Mutational analysis of a nanobody designed against a Paracoccus DUF4145 protein

The starting design is a nanobody modelled against helices and adjoining loops of a DUF4145 domain-containing protein from Paracoccus. All structures here are computer models, and every effect on binding is predicted from them rather than measured. Residues are numbered sequentially along each chain, not by an antibody scheme.

Target sequence: MSQIPIDCPHCATRNVAATICVIAPAEPTRSSVFVTCNKCKMGVTLYCISPPLPDRVLAGDSLDITREDRKKLVDLLTVIRMSPAFPAPRTILYVPEAVERAYREGEANRAEKRYLSAASNYRTALDRALKLIAPDEKGMIYAKVEKLAAQNALPPALIGLMHEIRFLGNQIHDMDDPEPADVEAGAEFSTLLLTYLFELPGRVADAAAKRAGDGPGVS

Starting nanobody: QVQLVESGGGLVQAGGSLRLSCAASGFTIEIYTMWWYRQAPGKEREWVAAIGSVRGKTWYADSVKGRFTISRDNAKNTVYLQMNSLKPEDTAVYYCNVVRVYYGGITEEYWGQGTQVTVSA

This is the structural model for those sequences.
Amino acid sequence: MSQIPIDCPHCATRNVAATICVIAPAEPTRSSVFVTCNKCKMGVTLYCISPPLPDRVLAGDSLDITREDRKKLVDLLTVIRMSPAFPAPRTILYVPEAVERAYREGEANRAEKRYLSAASNYRTALDRALKLIAPDEKGMIYAKVEKLAAQNALPPALIGLMHEIRFLGNQIHDMDDPEPADVEAGAEFSTLLLTYLFELPGRVADAAAKRAGDGPGVS
Amino acid sequence: QVQLVESGGGLVQAGGSLRLSCAASGFTIEIYTMWWYRQAPGKEREWVAAIGSVRGKTWYADSVKGRFTISRDNAKNTVYLQMNSLKPEDTAVYYCNVVRVYYGGITEEYWGQGTQVTVSA
């Protein structure tokens, strides 16, 4: 059977063989190709380009396509898009490089199920974020978080997320990895935290700066 | 405690250049948008330029675009305004500014003392 490698959007397996089910030419150089992932069996539509296809294929009678012709067509196809799209990693904007690097390392480790390392990375991202937000505060993460809470600087829910990330990182002394579900939650908490601390204020401030270019009195 | 201190103002001939500095303490400039304003005698304060957090995207008032450049040095916690091709109309007190927004809608707005720029014809 004809196969093509894909990055499967359903099971996230990269470079997995997918079985070609249908080749549907739309134009002489453009085809839609339906495939199934050989690992998870879910269907994916590939939008492909090629050199001009034979008139027999363009006529739309797929019953006339021999197995040998199908093999040749596969070698001519270049995938330019697929549906569903492979999920793009979400980039949290306005995050300082040192914080973003720790978070990105956590995401990479979590994706490969290195949960102890991922938990440590999220705590490091939190610690670095706190050093920027409260540069005059010294001490452990707990003390900085409690100071921010006492100042009403952040919503109570965000203070709670900081404590959950801190607690997750405190488990690094165990010989076993943290529970996968706890690390997955910690990843979500870290995404929300960085979005609130950096991206939202950054976007609002950029919008205000753009408006100031249209008139005086932004403050 | 948050402080902003401007420096680098002075008297300059039209067509000349000056570089203003705004030294910040008590907060990390990298994670805030920093602003320059100016106020000429008898006029309302007007916005001049801004530099955004982290990546440092910049915006300019139309009256200064192409002549002024805002920049920052995160290691020195300092924002700069390079002013080139100065005109008598640029004569003003120049202020740097930051706005910090807190939970519950509390806004803290900080201004420096200002630095005088005078451009003679």

In CDR1, Thr28 hydrogen-bonds to the backbone of target Leu132, and Ile31 rests on target Leu132, Ile133 and Phe198. Binder Glu30 and Val54 meet the target loop from Tyr94 to Pro96, while binder Trp35, Trp47 and Trp59 line the target helix between Asp206 and Gly213. In CDR3, Tyr102 and Tyr103 cover the target loop from Ala153 to Pro156. Each candidate derives from, and is compared with, the best design so far, called the template.

The first candidate, F27V in CDR1, is a better predicted binder and becomes the template. Phe27 only grazes target Pro135, and valine has no stable contact. Elsewhere, binder Arg100 gains a hydrogen bond to the backbone of target Leu197, and binder Val101 and Tyr102 reach target Val204 and Leu148, respectively, suggesting an indirect benefit.

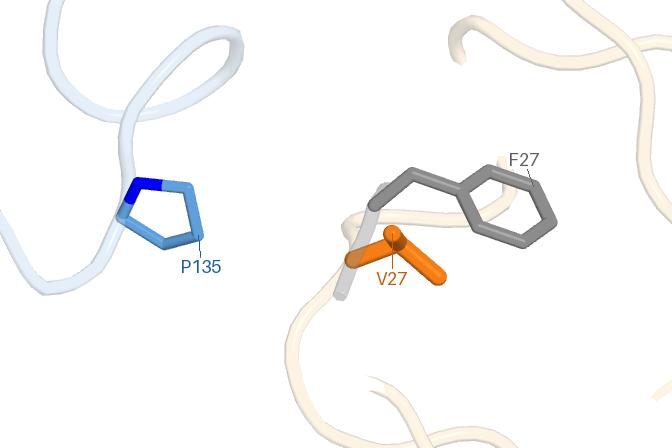
F27V near target Pro135, with the old side chain in gray, the new one in orange and target residues in blue. Each close-up shows one of several predicted models, with close polar atoms joined by dashes; the text goes by what most predictions agree on, which may be fewer bonds.

Together, T33S and I106R are predicted to be beneficial, and both are kept. Binder residue 33 skims target Ala205 either way, while residue 106 trades contact with target Ala153 for a light touch on Gln151. Binder Gly104 gains a main-chain hydrogen bond with target Asn152, although other contacts lapse, including a salt bridge from binder Glu108 to target Lys144. Arginine may suit this polar edge better than isoleucine, but neither mutation is isolated.

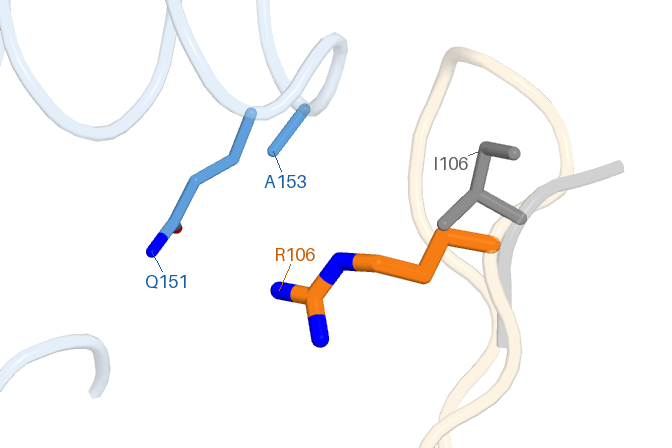
I106R beside target Gln151 and Ala153.

A candidate combining S33A and R106G is predicted to bind worse and is set aside. Alanine sits more closely against target Ala205, but glycine gives up target Gln151. Hydrogen bonds from binder Gly104 and Glu30 to the target backbone at Asn152 and Glu97 also disappear, perhaps outweighing the closer fit.

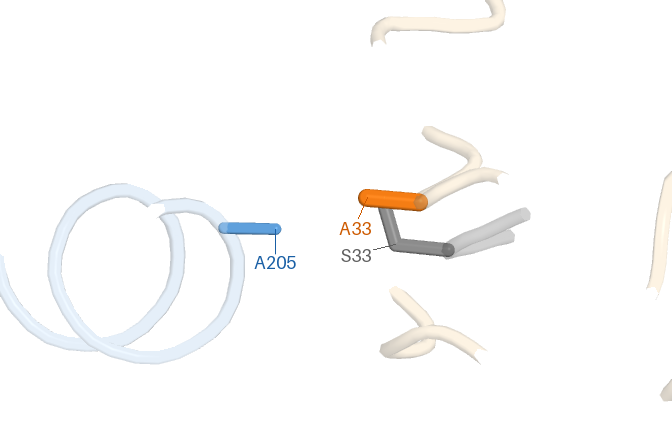
S33A beside target Ala205.

Y103F, which removes a hydroxyl from CDR3, is predicted to be deleterious. The ring keeps target Pro155 and Tyr196 but leaves Ala153 and Leu154, and neighbouring binder Gly104 loses its bond to target Asn152. The hydroxyl may help seat this stretch of the loop, and tyrosine stays.

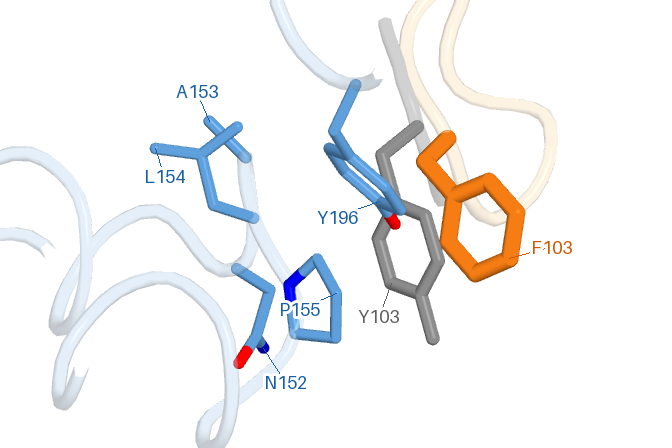
Y103F with target Asn152, Ala153, Leu154, Pro155 and Tyr196.

With V99K and E109S, the nanobody is predicted to bind better, and the pair enters the template. Neither CDR3 position holds a lasting target contact before or after. The loop becomes more positively charged, but the contacts do not explain the gain.

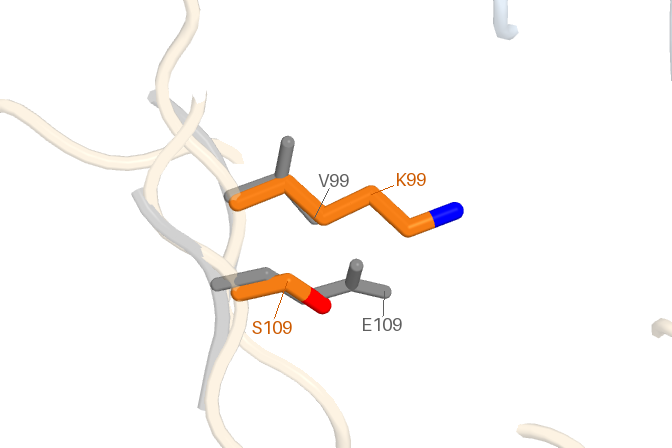
V99K and E109S, with no target residue near enough to draw.

Pairing W35Y with K57R gives a far poorer predicted binder, which is discarded. Trp35 spans target Ala208 and Ala209, whereas tyrosine reaches only Ala209; binder residue 57 remains at the margin of target Asp206. Small alanines leave a flat helical surface that a broad indole plausibly covers better, though K57R may share responsibility.

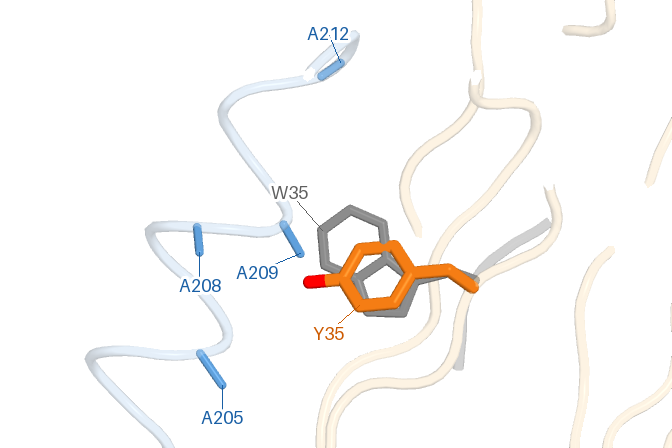
W35Y facing target Ala205, Ala208, Ala209 and Ala212.

S53L and R100I are jointly predicted to be strongly deleterious and are not retained. Leucine presses against target Gly202, while isoleucine loses both the arginine's hydrogen bond to target Leu197 and its contact with Pro201. The nanobody shifts, and its Tyr103 leaves target Tyr196. Added bulk near the helix, loss of the arginine anchor, or both could be responsible.

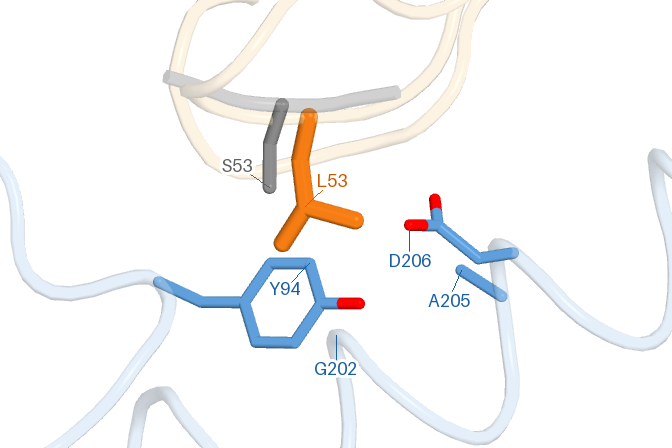
S53L among target Tyr94, Gly202, Ala205 and Asp206.

The Y102F candidate is predicted to bind worse, leaving the template unchanged. Tyr102 lies against target Ala153, but phenylalanine finds no consistent partner. The hydroxyl may help orient the ring, although no hydrogen bond from it to the target is evident.

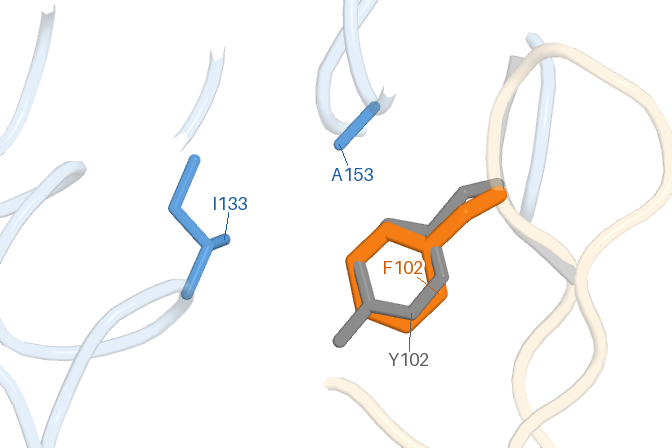
Y102F near target Ile133 and Ala153.

Introducing E30K with W59M yields a much poorer predicted binder, and neither is kept. In the template, Glu30 touches target Pro96 and hydrogen-bonds to the Glu97 backbone, while binder Trp59 covers target Asp206, Ala209 and Lys210. The candidate cannot be placed reliably, so its contacts are unknown. Charge reversal and loss of the broad ring are both plausible causes.

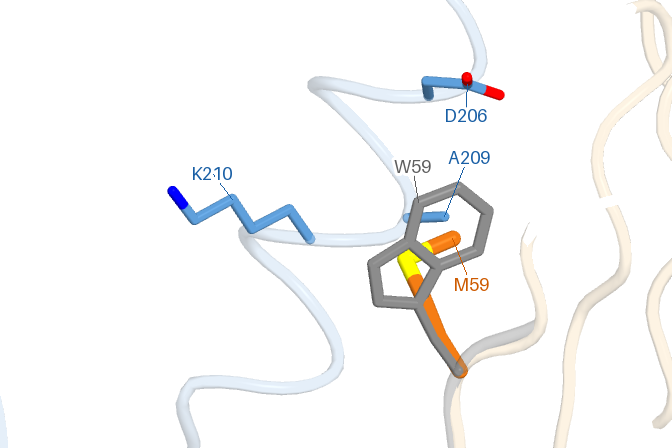
W59M, laid onto the template's pose, beside target Asp206, Ala209 and Lys210.

V27F, restoring the original residue, and M34T are together predicted to be beneficial and define the new template. Neither CDR1 position engages the target steadily. Binder Tyr102 gains target Ile133, and binder Arg106 now lies against target Gln151 and hydrogen-bonds to it, while binder Glu30 and Val101 lose contacts. The benefit appears indirect, and the preference at position 27 may depend on its surroundings.

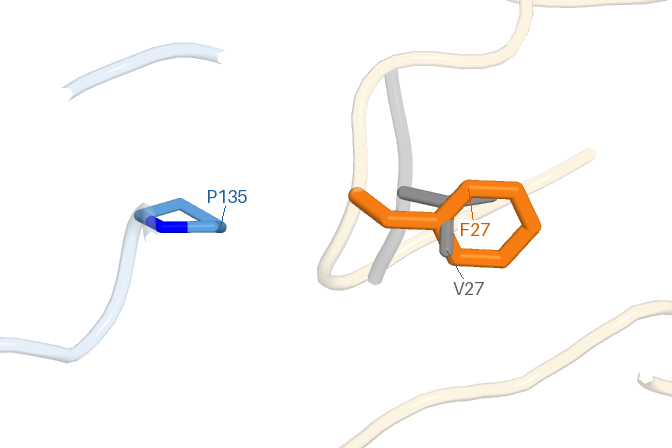
V27F near target Pro135.

The candidate bearing I31P and S33T is predicted to bind far worse and is dropped. No dependable placement emerges for it. In the template, Ile31 covers the hydrophobic patch of target Leu132, Ile133 and Phe198, and proline could both uncover this patch and distort CDR1. Threonine at binder position 33 is accommodated in the starting design, making proline the likelier, though unproven, cause.

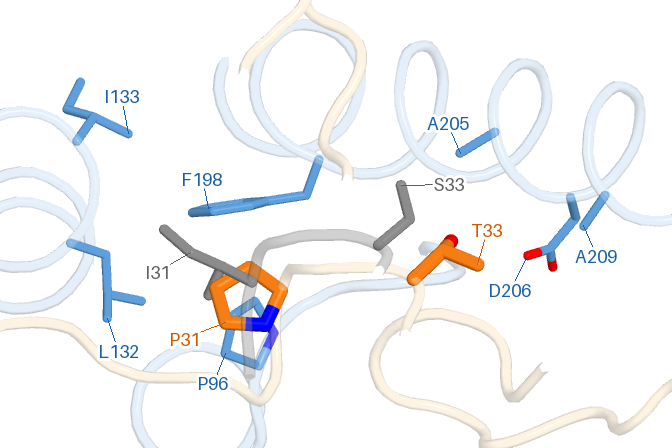
I31P and S33T with target residues including Leu132, Ile133, Phe198 and Ala205.

Y102V is predicted to be strongly deleterious and is rejected. Valine holds neither target Ile133 nor Ala153, and binder Arg100, Tyr103 and Gly104 lose their respective contacts with target Pro201, Tyr196 and Asn152. These wider losses suggest that tyrosine supports the surrounding loop.

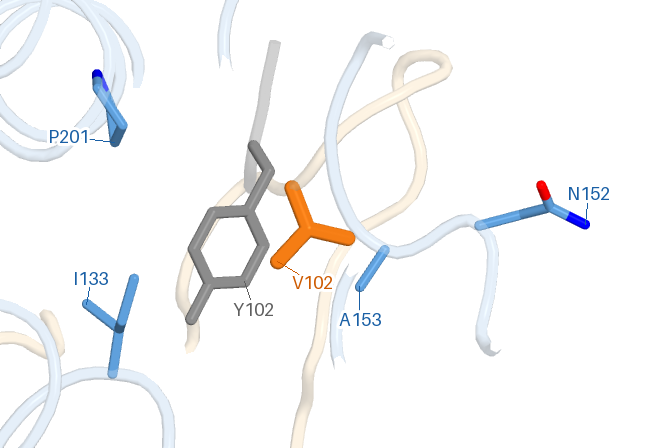
Y102V with target Ile133, Asn152, Ala153 and Pro201.

Y102L gives a far poorer predicted binder, so tyrosine remains. Leucine only brushes target Ala153, binder Arg100 leaves target Pro201, and binder Gly104 and Arg106 lose their hydrogen bonds to the target. Hydrophobic bulk alone seems unable to replace the phenolic ring.

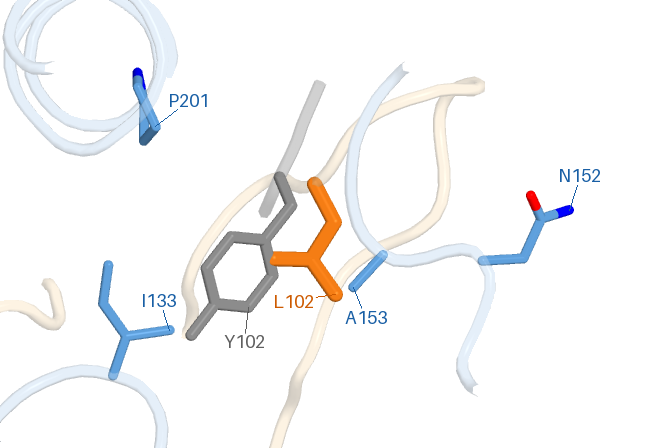
Y102L with target Ile133, Asn152, Ala153 and Pro201.

When S53N accompanies G105Y, the design is predicted to bind worse, and the template stands. Asparagine meets target Gly202, and the new tyrosine touches target Pro155 and hydrogen-bonds to the Asn152 backbone. However, binder Tyr102 loses target Ile133 and Ala153, and binder Val54 loses target Val95. The new contacts may come at the expense of more valuable ones.

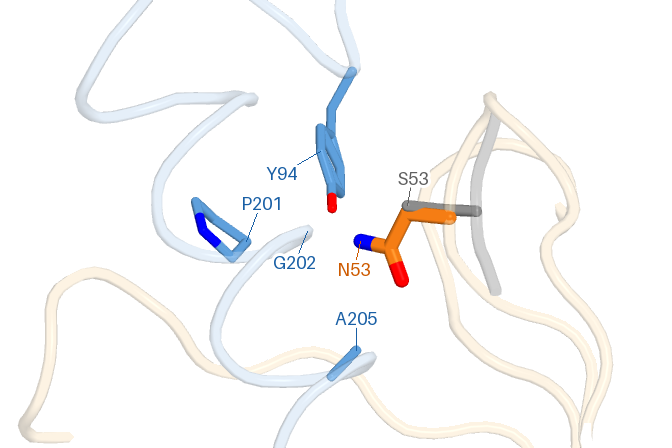
S53N among target Tyr94, Pro201, Gly202 and Ala205.

R106G alone is predicted to be highly deleterious and is not adopted. It removes both the hydrogen bond and the packing with target Gln151, while binder Ile31 and Tyr102 part from target Leu132 and Ile133, respectively. This isolates the value of the arginine, though glycine's flexibility may add to the cost.

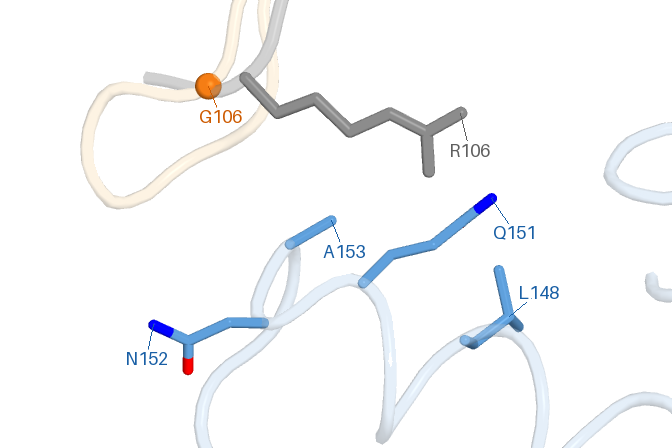
R106G beside target Leu148, Gln151, Asn152 and Ala153.

Y102I combined with Y103G makes a poorer predicted binder and is not carried forward. The backbone of Ile102 gains a hydrogen bond to target Tyr196, but glycine surrenders the ring that covers target Leu154, Pro155, Tyr196 and Leu200, keeping only a faint touch on Tyr196. New hydrogen bonds, including one from binder Arg106 to the backbone of target Asn152, may explain why the penalty is smaller than for Y102V or Y102L.

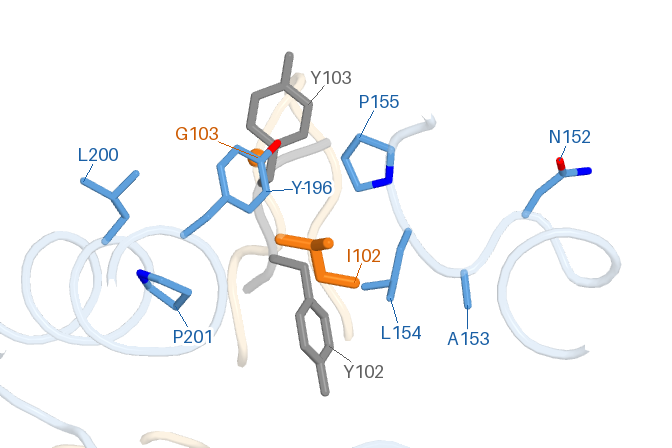
Y102I and Y103G with target residues including Ala153, Leu154, Pro155, Tyr196 and Leu200.

The best design overall is the template established by V27F and M34T. It differs from the start by T33S, M34T, V99K, I106R and E109S, has a confidently modelled interface, and is predicted to bind far better.

Final nanobody: QVQLVESGGGLVQAGGSLRLSCAASGFTIEIYSTWWYRQAPGKEREWVAAIGSVRGKTWYADSVKGRFTISRDNAKNTVYLQMNSLKPEDTAVYYCNVKRVYYGGRTESYWGQGTQVTVSA

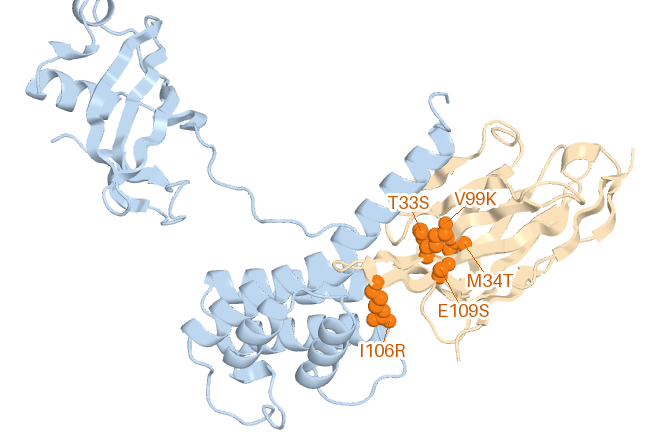
The final complex, with the target in pale blue, the binder in pale orange and side chains that differ from the start as orange spheres.

For this target, the predictions favor hydrophobic coverage bordered by hydrogen bonds. The firmest evidence, from single mutations, lies in CDR3: tyrosine at 102 against target Ile133 and Ala153, tyrosine at 103 over target Leu154, Pro155, Tyr196 and Leu200, and arginine at 106 reaching target Gln151. Poorer candidates often also lose the main-chain bond between binder Gly104 and target Asn152. Paired mutations suggest, less directly, keeping the binder's aliphatic Ile31 on the hydrophobic patch, its broad Trp35 and Trp59 along the alanine-rich helix, and its Arg100 at the backbone of target Leu197.

The predictions disfavor replacing either tyrosine, even with phenylalanine, or reducing Arg106 to glycine. More tentatively, they argue against proline at binder position 31, charge reversal at 30 and larger side chains at 53 or 105. Gains can arise at positions outside the interface, while added contacts are not predicted to help when they displace these central ones.